Researcher: A leucine in a loop of the target, a bacterial DUF4442 domain-containing protein, lies where this nanobody's CDR1, CDR3 and framework converge.

The target sequence is: MNKTQWGTTLKLWAFAWWKIPLIAWVSPKLLFLDNQRAVIKIALPRRTKNHLHSMYFGALCVGADITGGIHMMHFLSAQLGKVSFAFKDFSAEFIRRPEADVYFTCEDGPLIEATLKNAALSKERENVLVNIIATTPSLSALDPVARFTLTLSVKYK

The starting nanobody is: QVQLVESGGGVVQPGRSLRLSCAASGFIFSTNMMGWYRQAPGKQRELVASIWIIVDIINYADSVKGRFTISRDNSKNTMYLQMNSLKPEDTAVYYCAKAQVTSGGLVKYWGQGTQVTVSS

How do they meet?

Modeller: That leucine is target L142, and the binder covers both its loop and the neighbouring strands. All structures here, and all verdicts on stronger, weaker or unchanged binding, come from computation rather than measurement. Each candidate makes a replacement in the parent, the best design so far.

Researcher: What does M33I do in the binder's CDR1?

Modeller: It is predicted to impair binding. M33 rests against target A141 and L142, whereas the isoleucine candidate cannot be placed reliably. A shorter side chain that branches near the backbone may fit this loop less well than flexible methionine.

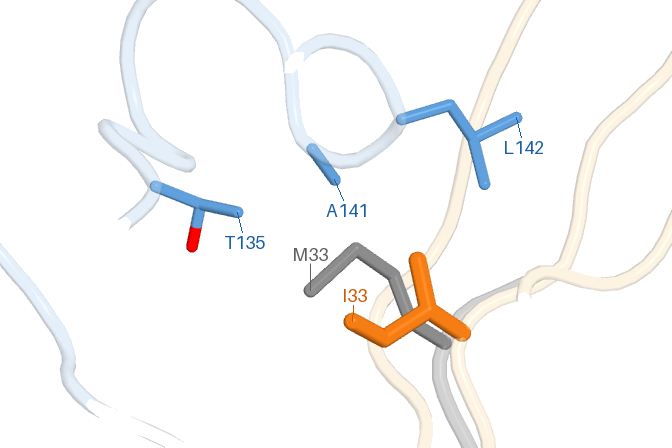
Binder M33I near target T135, A141 and L142, with the old side chain gray, the new one orange and target residues blue. The close-ups each come from a single predicted structure, whose polar contacts are dashed; some don't hold up in repeat predictions, and the text doesn't count them.

Researcher: And an aromatic ring there, M33F?

Modeller: The calculation disfavors it. No dependable arrangement emerges to show what becomes of methionine's contacts. Phenylalanine and isoleucine are both hydrophobic, so that property alone seems insufficient here.

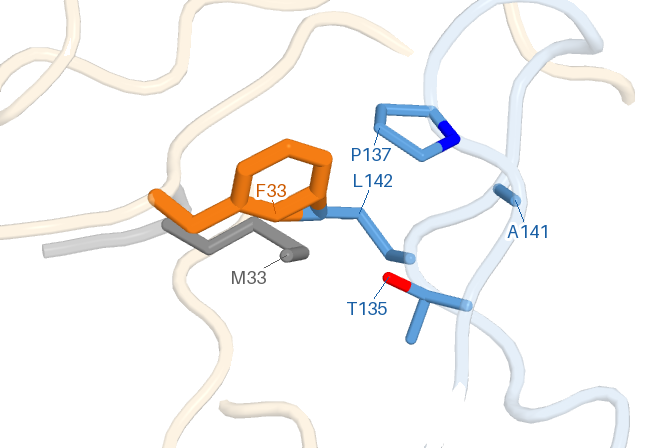
Binder M33F beside target T135, P137, A141 and L142.

Researcher: What about S50M in CDR2?

Modeller: That is a predicted loss, so the starting design remains the parent. Binder S50 only grazes target A141, and the candidate's placement is uncertain. There may be too little room beside the loop for a long side chain.

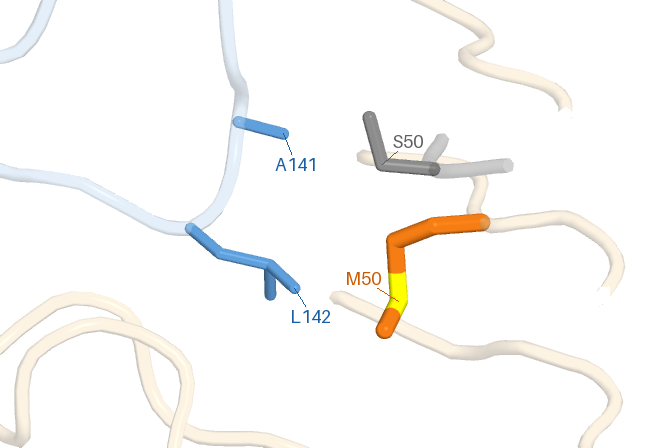
Binder S50M with target A141 and L142.

Researcher: How does Q100S in CDR3 fare?

Modeller: It is disfavored in the calculation. Binder Q100 makes only glancing contact with target E107, and the serine version has no trustworthy geometry. The contacts do not explain this result.

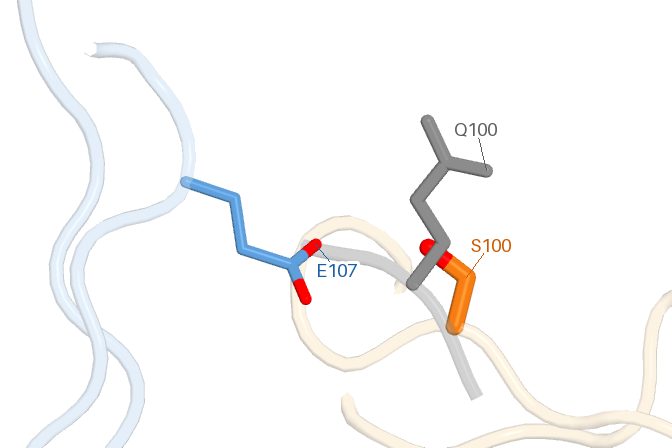
Binder Q100S near target E107.

Researcher: Further along CDR3, what about S103R?

Modeller: It brings a predicted gain and becomes the parent. Serine hardly reaches target N131. Arginine lies against it, forms a salt bridge with target D108 and hydrogen-bonds to the backbone of target L129. Its length and positive charge plausibly give access to partners that serine misses.

Elsewhere, binder S50 gains a hydrogen bond to the target's A141 backbone, and binder A99 meets target L142. Binder L106 leaves that leucine, and binder V101 loses its backbone hydrogen bond to target E107.

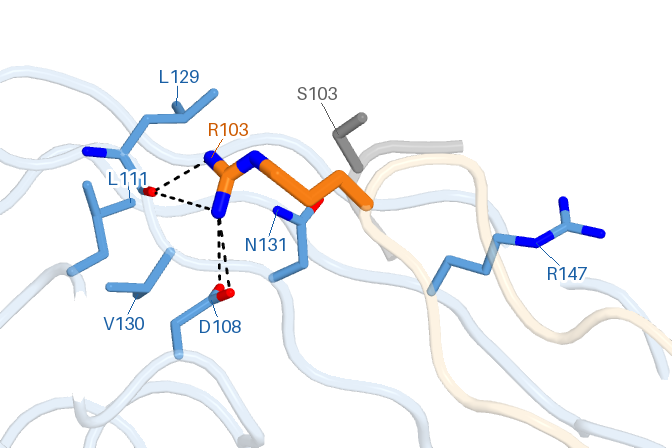
Binder S103R among target D108, L129, N131 and R147.

Researcher: What happens with I54W in CDR2?

Modeller: Binding is predicted to suffer. Isoleucine touches target F32, while tryptophan also covers target L31 and V39. Binder I57 and R103 pick up contacts too, but binder T31 loses a hydrogen bond to target R37, and binder V55 loses target L31. The bulky ring may unsettle its neighbours despite touching more surface.

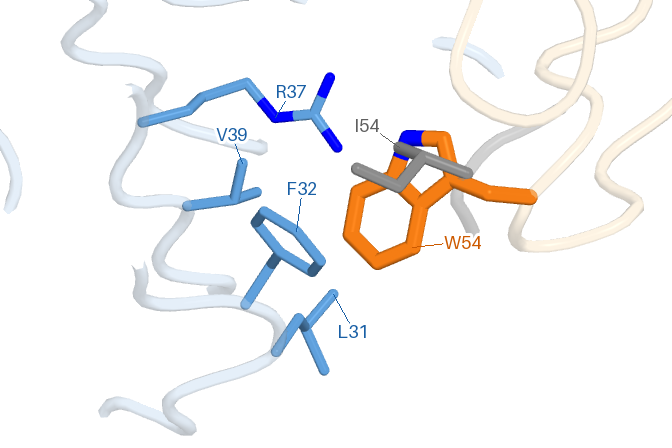
Binder I54W against target L31, F32, R37 and V39.

Researcher: And N59D, also in CDR2?

Modeller: The predicted loss is large. Binder N59 lies along target S138 and L139 and hydrogen-bonds to the latter's backbone. The candidate has no reliable placement, but chemistry suggests a reason: aspartate keeps the shape while giving up the amide's hydrogen-bond donor and adding a charge that is costly to bury.

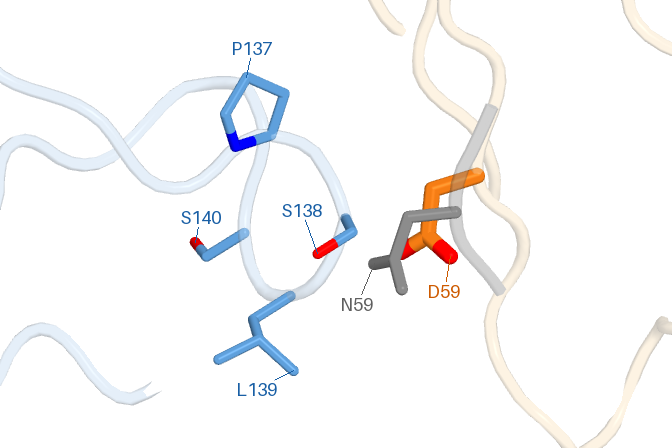
Binder N59D beside target P137, S138, L139 and S140.

Researcher: What does M33E do?

Modeller: The calculation strongly disfavors it. In this parent M33 sits against target A141, and with glutamate the binding geometry is unresolved. A carboxylate is probably a poor partner for that nonpolar spot.

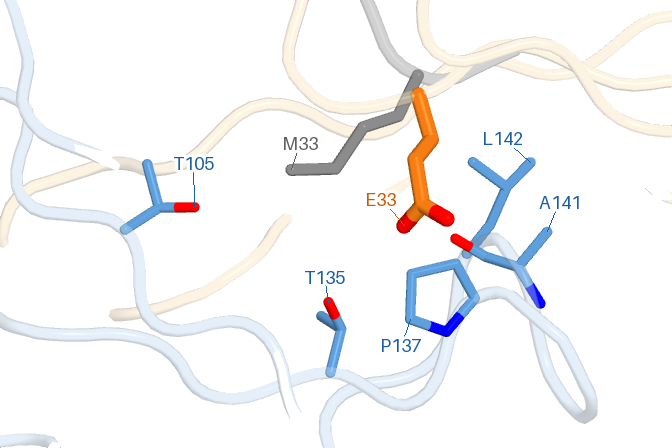
Binder M33E near target T135, A141 and L142.

Researcher: How about K98L in CDR3?

Modeller: Predicted binding is essentially unchanged, and the parent keeps lysine. Binder K98 just brushes target L142, and leucine makes no lasting contact. Binder R103 gains a backbone hydrogen bond to target N131, while binder S50 loses its hydrogen bond and binder N59 its packing against target L139. The side chain at 98 appears peripheral.

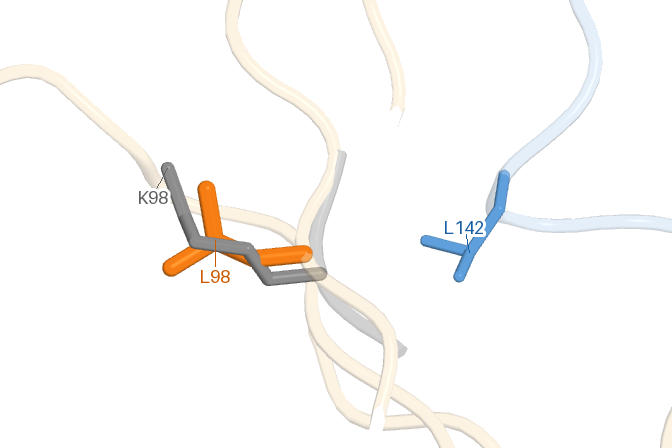
Binder K98L near target L142.

Researcher: And another CDR3 lysine, with K108N?

Modeller: That is predicted to impair binding severely. Binder K108 leans on target L142 and forms a salt bridge with target D143. The candidate cannot be positioned with confidence, but short, neutral asparagine would be expected to forfeit both the reach and the charge pairing.

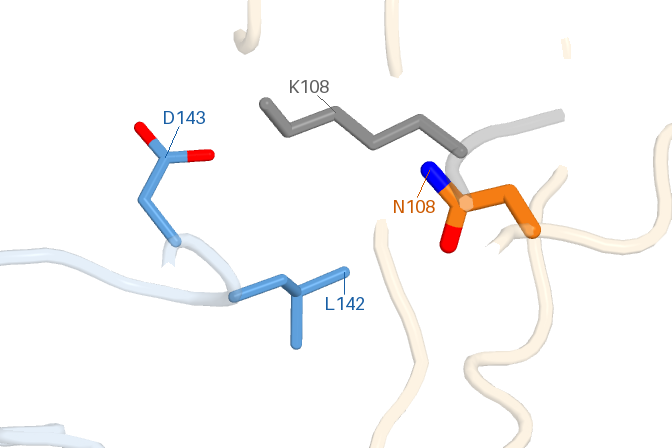
Binder K108N with target L142 and D143.

Researcher: What comes of V101I in CDR3?

Modeller: It is predicted to improve binding and joins S103R in the parent. Valine contacts target E107 and I133; isoleucine keeps both and adds target T105. The extra carbon probably fills space over the strands while preserving the branched shape.

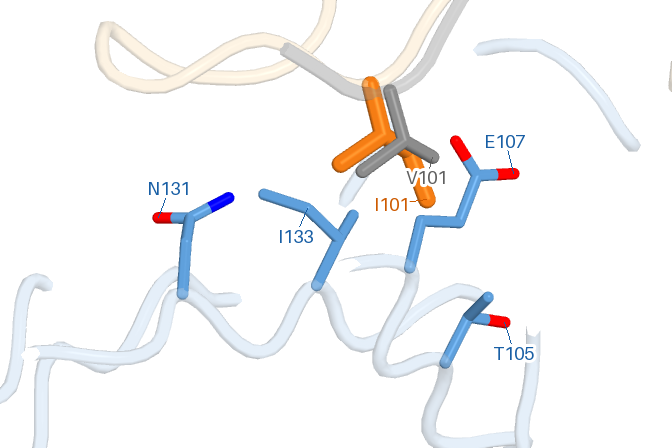
Binder V101I against target T105, E107 and I133.

Researcher: What about L106E in the same loop?

Modeller: It gives a large predicted loss. Binder L106 nestles against target I133 and P144, and no credible arrangement is found for glutamate. Covering that hydrophobic patch with a charge would likely strip away its water without supplying a partner.

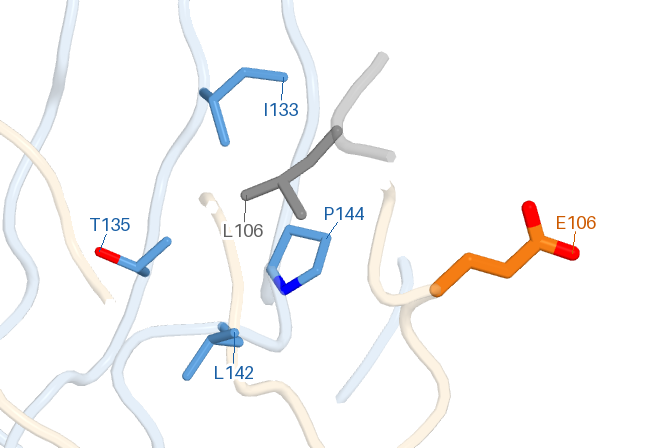
Binder L106E laid onto the earlier design's pose, near target I133, T135, L142 and P144.

Researcher: How does K108M compare with the parent?

Modeller: It is heavily disfavored by the calculation. Methionine could in principle mimic lysine's packing on target L142, but not its salt bridge to target D143. The candidate's geometry is uncertain, yet together with K108N it suggests that the positive charge matters.

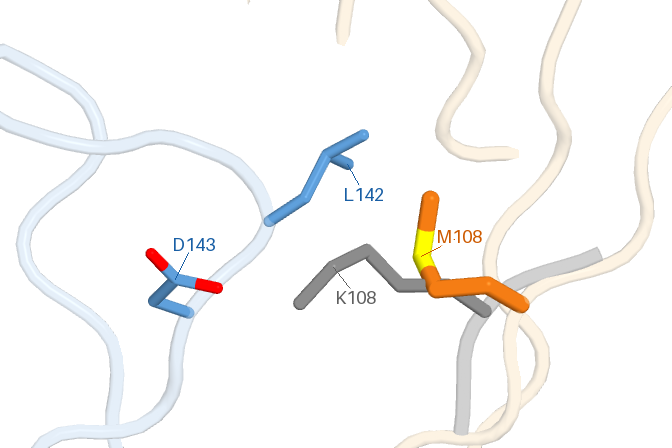
Binder K108M beside target L142 and D143.

Researcher: And M33E on the present parent?

Modeller: Again the predicted loss is large, though now there is a structure to read. Glutamate touches target L142 in place of methionine's partner, A141. Binder N59 gains a hydrogen bond to the target's P137 backbone, but binder S50 and T31 each lose a hydrogen bond, and framework L47 parts from target S140. The charge seems to disturb how the target loop is seated.

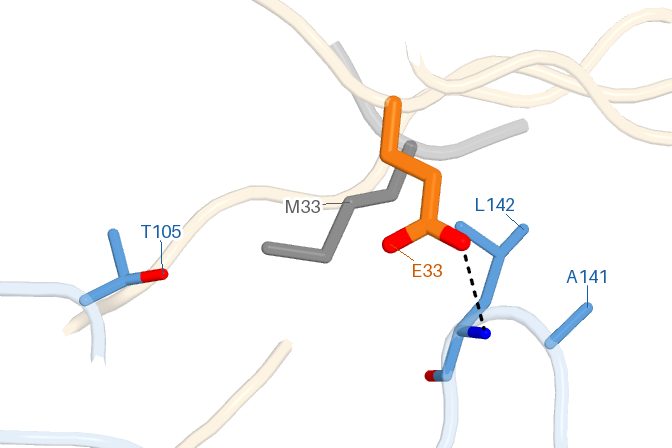
Binder M33E with target T105, A141 and L142.

Researcher: What does V55D do in CDR2?

Modeller: It is predicted to impair binding greatly. Valine touches target L31, whereas aspartate forms a salt bridge with target K41 and both packs against and hydrogen-bonds to target Y103. Binder T31, M33 and I54 gain packing, but binder W52 loses target V39, and binder L47 and S50 lose their respective packing and hydrogen bond with the target loop. The new polar contacts may come at the price of a shifted interface.

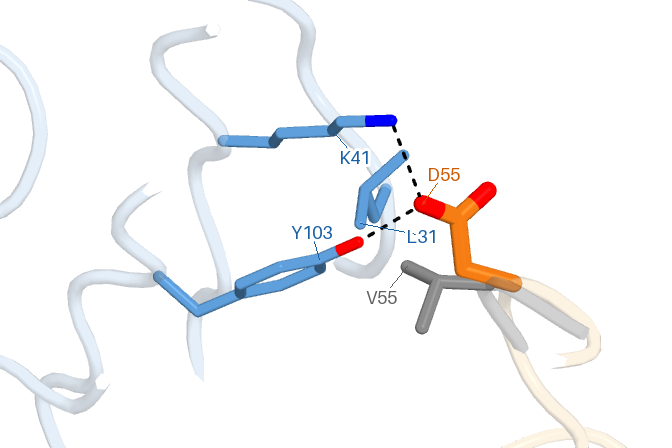
Binder V55D near target L31, K41 and Y103, with the old binder laid onto the new pose.

Researcher: What about R103G?

Modeller: The calculation disfavors it, so arginine stays. Glycine merely skims target N131, giving up the salt bridge to target D108 and hydrogen bonds with target L129 and R147. Binder T102 also loses its backbone hydrogen bond to target N131. As with serine, a lack of reach and charge is the likely cause.

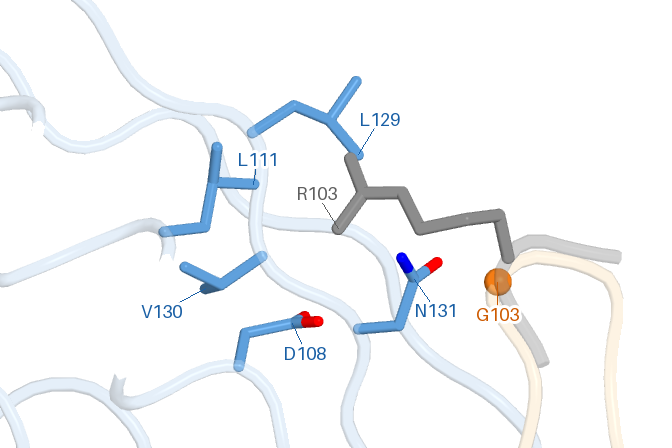
Binder R103G among target D108, L129 and N131.

Researcher: And I54L in CDR2?

Modeller: This is a predicted gain, and it is kept. Both isomers rest on target F32. Binder T31 trades its hydrogen bonds to target R37 for packing, and binder V55 loses target L31. Similar losses accompany I54W, so they cannot alone account for that outcome. Leucine's shape may simply fit better, but the contacts do not settle it.

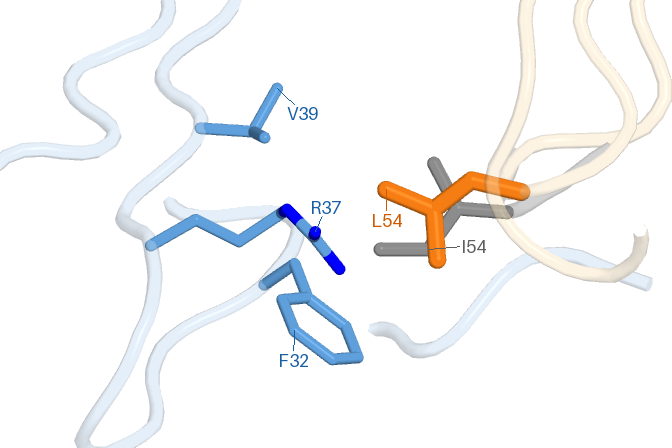
Binder I54L beside target F32, R37 and V39.

Researcher: Which design is best overall?

Modeller: The one carrying I54L, V101I and S103R. It is predicted to bind far better than the start, with moderate confidence in the modelled interface.

Its sequence is: QVQLVESGGGVVQPGRSLRLSCAASGFIFSTNMMGWYRQAPGKQRELVASIWILVDIINYADSVKGRFTISRDNSKNTMYLQMNSLKPEDTAVYYCAKAQITRGGLVKYWGQGTQVTVSS

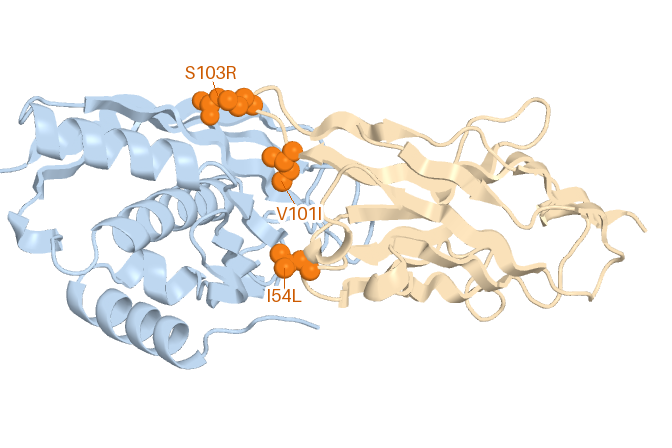
The whole final complex, with the target pale blue, the binder pale orange and side chains that differ from the start as orange spheres.

Researcher: What does this target want from a binder?

Modeller: The predictions favor hydrophobic packing supported by positive charges, with binder R103 paired to target D108 and binder K108 to target D143. They prefer medium aliphatic side chains on the strands and nearby: binder L54 on target F32, binder I101 on target T105 and I133, and binder L106 on target I133 and P144. Binder W52 and I57 cover target Y103 and P137, though no replacement tests them. Along the loop leading to target L142, the favored binder residues are flexible, nonpolar M33, small S50 and the neutral amide N59.

The calculations argue against acidic residues at binder positions 33, 55, 59 and 106, large rings at 33 and 54, and removing the positive charge at 103 or 108. An added contact, even a salt bridge, seems to help only when the rest of the interface still fits.